# Shaping an antibody against a restriction alleviation protein

The antibody Fv in this study covered a patch of strands and adjoining loops on a restriction alleviation protein, where aromatic side chains lay among charged and polar ones. All structures and outcomes here were predicted by computation, and none was measured.

Target sequence: MVEMDNLKPCPFCGGEVAIAEGGYRQTRWMYVTRGNKENRCNCYVIMESKTYNFDSSEKDKEKIKADLIEAWNKRIYKS

Starting antibody: VH: QVQLVQSGAEVKKPGSSVKVSCKASGGTFRNFMIHWVRQAPGQGLEWIGRIIVFNDSTNYNQKFKGRATITADKSTSTAYMELSSLRSEDTAVYYCARHNYRTDKEDEYWGQGTLVTVSS VL: QIQLTQSPSSLSASVGDRVTITCSASSSLSSLYWYQQKPGKAPKAWIYYTSTLASGVPSRFSGSGSGTDYTLTISSLQPEDFATYYCQQYYNDLPTFGGGTKVEIK

The prefixes H: and L: mark the antibody's heavy and light chains, and unprefixed residues belong to the target. Numbering is sequential along each chain. Each design was made from the parent, meaning the best design so far, and its replacements were carried forward only if it ranked better.

## Design 1: H:R30M

H:R30M ranked about level with the parent and was not kept. The arginine, in CDR-H1, had only grazed Y44, and methionine made no lasting contact, suggesting that this position contributed little.

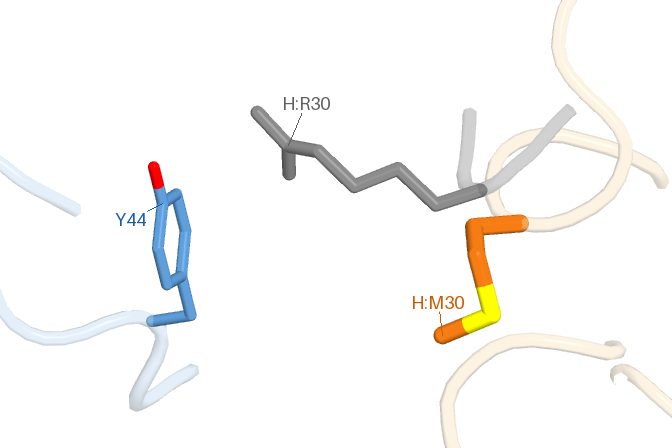
H:R30M is shown near Y44, with the old side chain gray, the new one orange and the target blue. Each close-up shows one of several predicted models, with close polar atoms joined by dashes; a bond that most other predictions lack is treated as absent in the text.

## Design 2: L:D93R

L:D93R came out far behind in the prediction. The CDR-L3 aspartate had rested against T27 and T51 and made a backbone hydrogen bond to T27. The variant could not be placed reliably, perhaps because a long, positive side chain did not suit the site of a short, negative one.

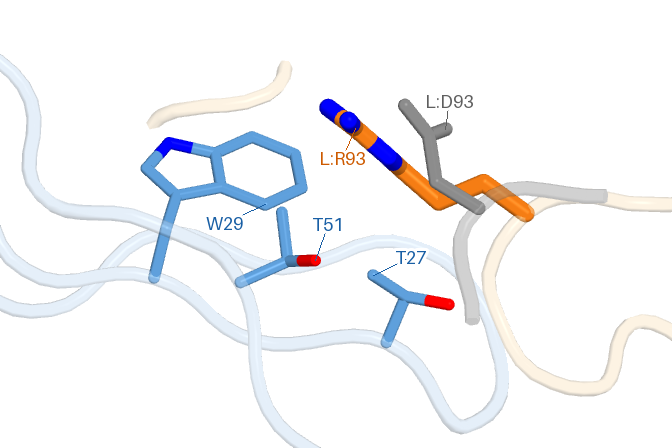
L:D93R is shown with T27, W29 and T51.

## Design 3: L:Y33R and L:Y48W

The calculation strongly disfavored L:Y33R with L:Y48W. In CDR-L1, L:Y33 had lain against R25 and Q26, while framework residue L:Y48 had brushed R25. No dependable binding arrangement emerged. Repulsion between the new arginine and R25 was plausible, but the larger tryptophan could also have contributed.

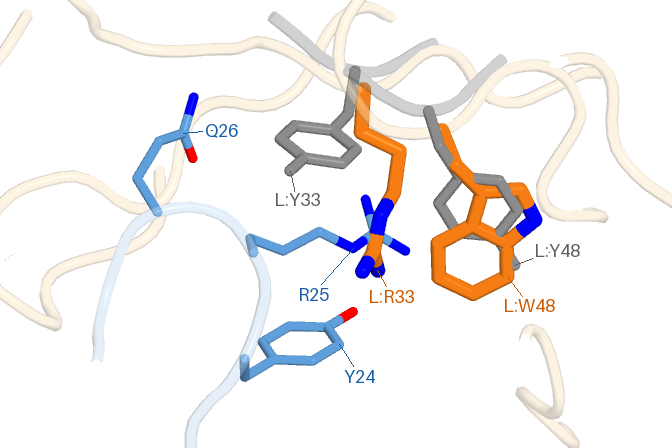
L:Y33R and L:Y48W are laid onto the parent's pose beside Y24, R25 and Q26.

## Design 4: L:L32H and L:Y91T

Together, L:L32H and L:Y91T ranked far worse. The CDR-L1 leucine had scarcely reached Q26, whereas the CDR-L3 tyrosine had contacted Q26, N53 and D55 and hydrogen-bonded to D55. Threonine was probably too short to span that surface, although the variant's placement was uncertain and neither replacement was tested alone.

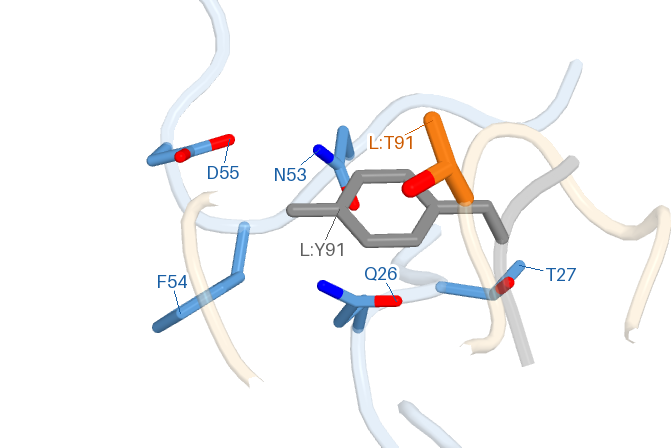
L:Y91T is shown with Q26, T27, N53, F54 and D55.

## Design 5: H:R102H and L:Y90R

Combining H:R102H with L:Y90R put the design far behind in the prediction. In CDR-H3, H:R102 had leaned on Y31. In CDR-L3, L:Y90 had nestled against Y24, R25 and T27, with backbone hydrogen bonds to Q26 and T27. The new contacts could not be assigned with confidence, but exchanging a ring for a positive charge near R25 may have been costly.

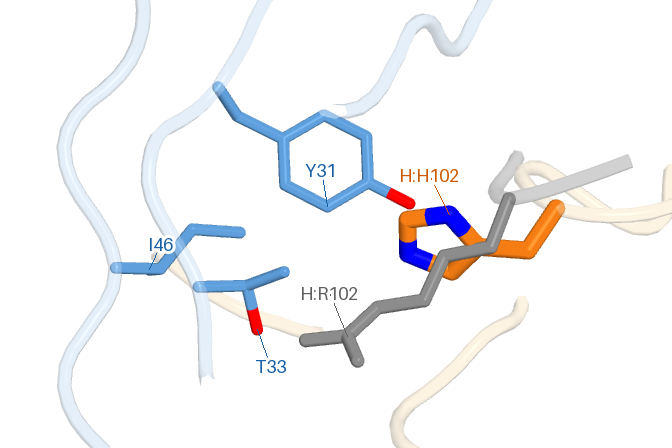
H:R102H is laid onto the parent's pose near Y31, T33 and I46.

## Design 6: H:M33W and H:I52Y

The pair H:M33W and H:I52Y was heavily disfavored by the calculation. Both original side chains, in CDR-H1 and CDR-H2 respectively, had packed against W29. Larger rings may have crowded that tryptophan, though there was no trustworthy model of the complex to confirm this.

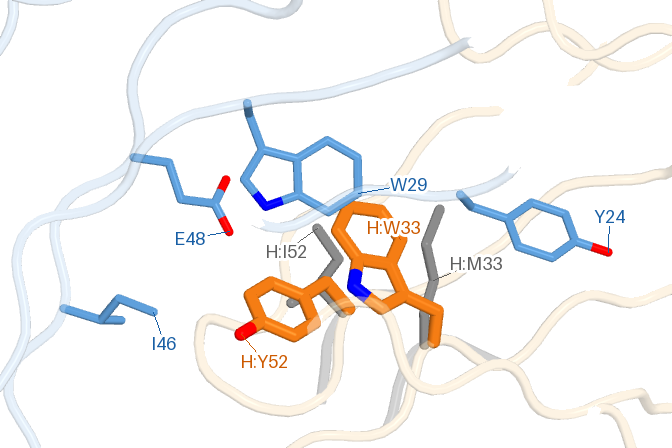
H:M33W and H:I52Y are laid onto the parent's pose with Y24, W29, I46 and E48.

## Design 7: H:R102F

H:R102F ranked far better, and this design became the parent. Phenylalanine kept the arginine's contact with Y31, reached I46 and added a backbone hydrogen bond to Y31. An uncharged ring probably suited this aromatic and aliphatic patch better.

Neighboring H:Y101 and H:T103 gained backbone hydrogen bonds to W29 and G23, respectively. On the other hand, H:I52 lost contact with W29, H:F54 lost Y44, and H:D104 came close to the similarly charged E21.

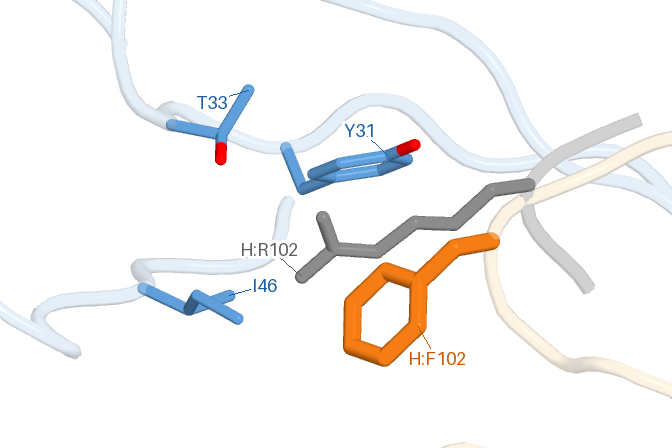
H:R102F is shown with Y31, T33 and I46.

## Design 8: H:N55S and H:Y101K

With H:N55S and H:Y101K, the design ranked worse. In CDR-H2, serine lost the asparagine's hydrogen bond to E48. In CDR-H3, lysine preserved the tyrosine's contacts with W29 and exchanged its hydrogen bond to E48 for a salt bridge. The new charge pair apparently did not make up for losing the ring and the neutral hydrogen bonds.

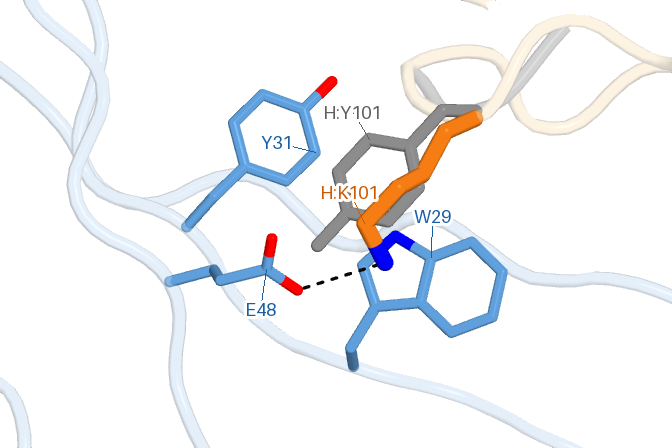
H:Y101K is shown with W29, Y31 and E48.

## Design 9: L:S30N and L:S31F

The CDR-L1 replacements L:S30N and L:S31F came out behind in the prediction. Asparagine still touched F54 but lost the serine's packing and hydrogen bond with D55. Phenylalanine lay against R25, Q26 and F54, keeping the backbone hydrogen bond to Q26 but not the side-chain one. Elsewhere, H:T103 lost its bond to G23. The added packing seemingly did not offset these losses.

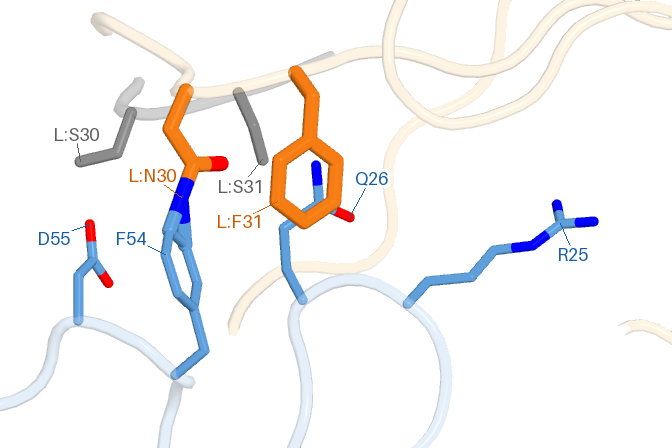
L:S30N and L:S31F are shown with R25, Q26, F54 and D55.

## Design 10: H:F54Y

The calculation disfavored H:F54Y. This CDR-H2 ring stayed against I46, and its new hydroxyl bonded to the backbone of Y44, while L:S30 lost contact with the target's F54. These contacts did not clearly explain the result.

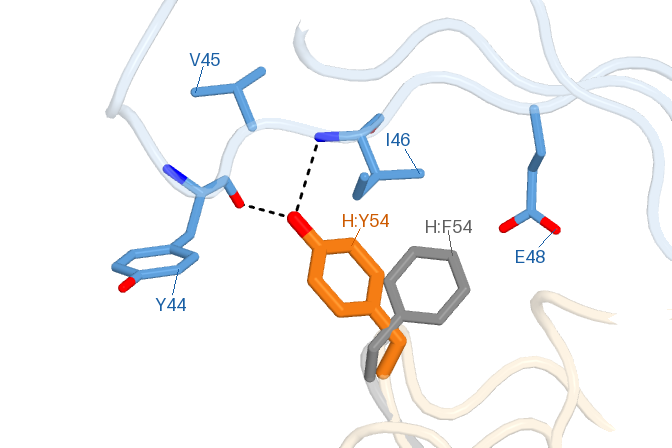
H:F54Y is shown with Y44, V45, I46 and E48.

## Design 11: L:Y90W

L:Y90W ranked worse than the parent. Tryptophan retained the backbone hydrogen bonds and the contacts with Y24 and R25, but no longer packed against T27. H:M33 also shifted from W29 to Y24, suggesting that the larger ring disturbed a close fit.

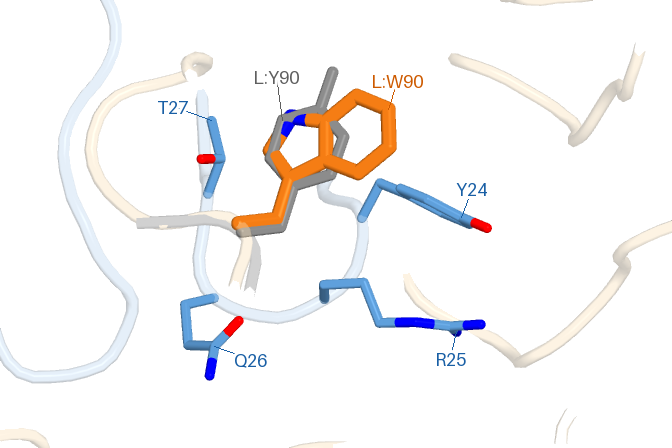
L:Y90W is shown with Y24, R25, Q26 and T27.

## Design 12: H:E108L and L:S30L

H:E108L with L:S30L fell far behind in the prediction. The CDR-H3 glutamate had made a hydrogen bond to Y24 and a salt bridge with R25, whereas leucine merely rested on Y24. L:L30 still touched F54 and D55 but lost the hydrogen bond to D55, and the bond from H:F102 to Y31 also disappeared. Depriving charged target residues of polar partners was a likely cause.

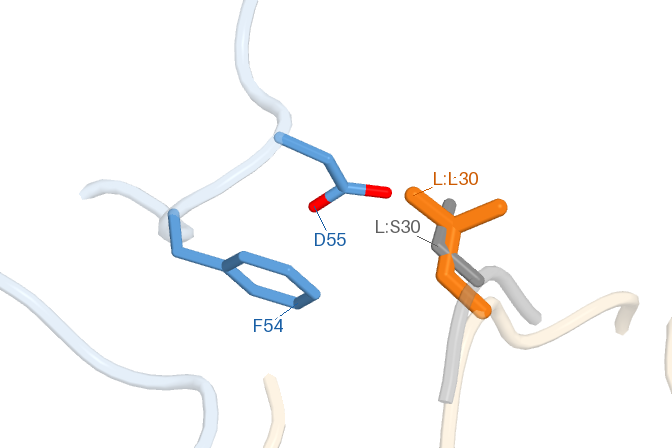
L:S30L is shown with F54 and D55.

## Design 13: H:D104T and L:S31A

H:D104T with L:S31A came out ahead in the prediction, and both were carried forward. In CDR-H3, threonine removed the negative charge beside E21 and settled against E21, G22 and R28. Alanine gave up the side-chain hydrogen bond to Q26, kept the backbone one and touched F54. L:Y49 also gained a hydrogen bond to R28. Relief of repulsion was a plausible explanation, although the two replacements' contributions could not be separated.

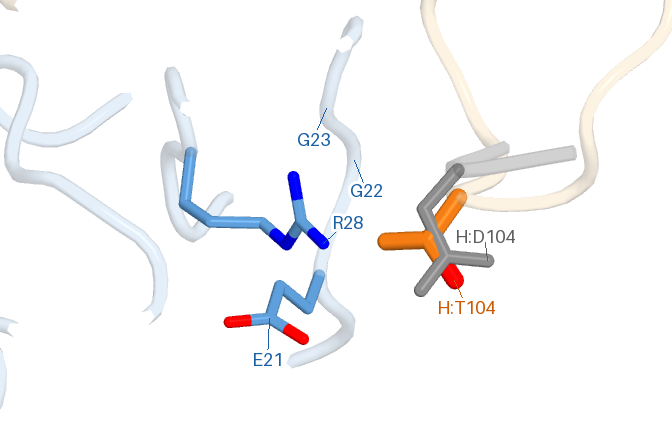
H:D104T is shown with E21, G22, G23 and R28.

## Design 14: H:E106Y

H:E106Y was disfavored by the calculation. This CDR-H3 glutamate had formed a salt bridge with R25, but tyrosine found no consistent partner. Amid other rearrangements, the hydrogen bonds from H:N55 to E48 and from H:E108 to Y24 were lost. The result suggested that charge pairing mattered more here than bulk.

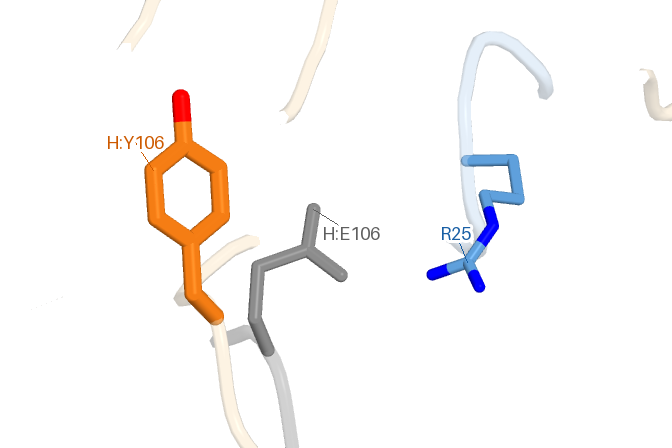
H:E106Y is shown with R25.

## Design 15: H:F102I and H:E106D

The design carrying H:F102I and H:E106D ranked far worse. Isoleucine kept the contacts with Y31 but missed I46, and aspartate only skimmed R25, without a salt bridge. Each replacement preserved hydrophobicity or charge while shortening the side chain, so lost reach at either or both positions may have been responsible.

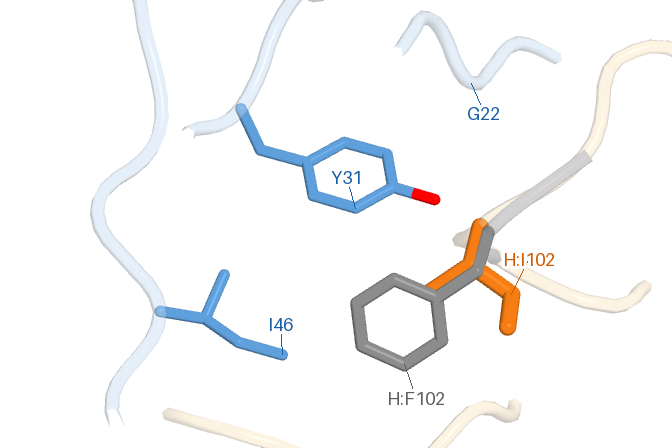
H:F102I is shown with G22, Y31 and I46.

## What this target wants from a binder

Design 13 was the best overall. It carried H:R102F, H:D104T and L:S31A, ranked far better than the starting antibody and had a confidently predicted interface.

Final antibody: VH: QVQLVQSGAEVKKPGSSVKVSCKASGGTFRNFMIHWVRQAPGQGLEWIGRIIVFNDSTNYNQKFKGRATITADKSTSTAYMELSSLRSEDTAVYYCARHNYFTTKEDEYWGQGTLVTVSS VL: QIQLTQSPSSLSASVGDRVTITCSASSSLSALYWYQQKPGKAPKAWIYYTSTLASGVPSRFSGSGSGTDYTLTISSLQPEDFATYYCQQYYNDLPTFGGGTKVEIK

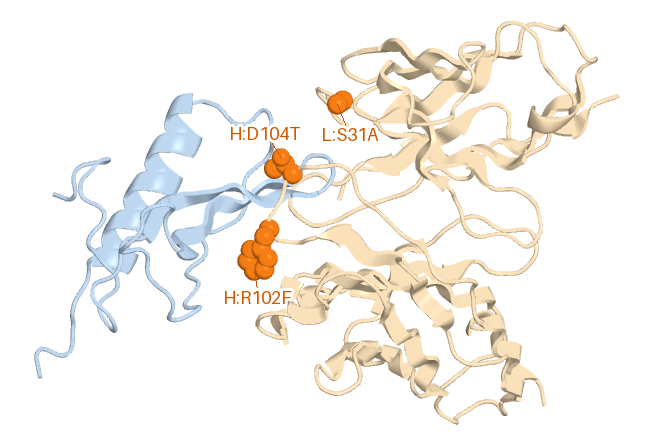
The final complex is shown with the target pale blue, the antibody pale orange and the side chains that differ from the start as orange spheres.

The predictions favored enclosing the stretch from Y24 to T27 with tyrosines at L:33, L:35 and L:90, and pairing R25 with glutamates at H:106 and H:108. Around W29, Y31 and I46, they favored the nonpolar surfaces of H:M33, H:F54, H:Y101 and especially H:F102, the only improvement traced to a single replacement.

Paired replacements pointed, less directly, to a small neutral residue at H:104 near E21, a small one at L:31, and hydrogen-bonding partners for E48 (H:N55 and H:Y101) and D55 (L:S30 and L:Y91).

The calculation disfavored designs that put arginine at L:33, L:90 or L:93, enlarged side chains already packed against the target, or shortened those reaching I46 and R25. An extra hydrogen bond or salt bridge did not by itself ensure better predicted binding.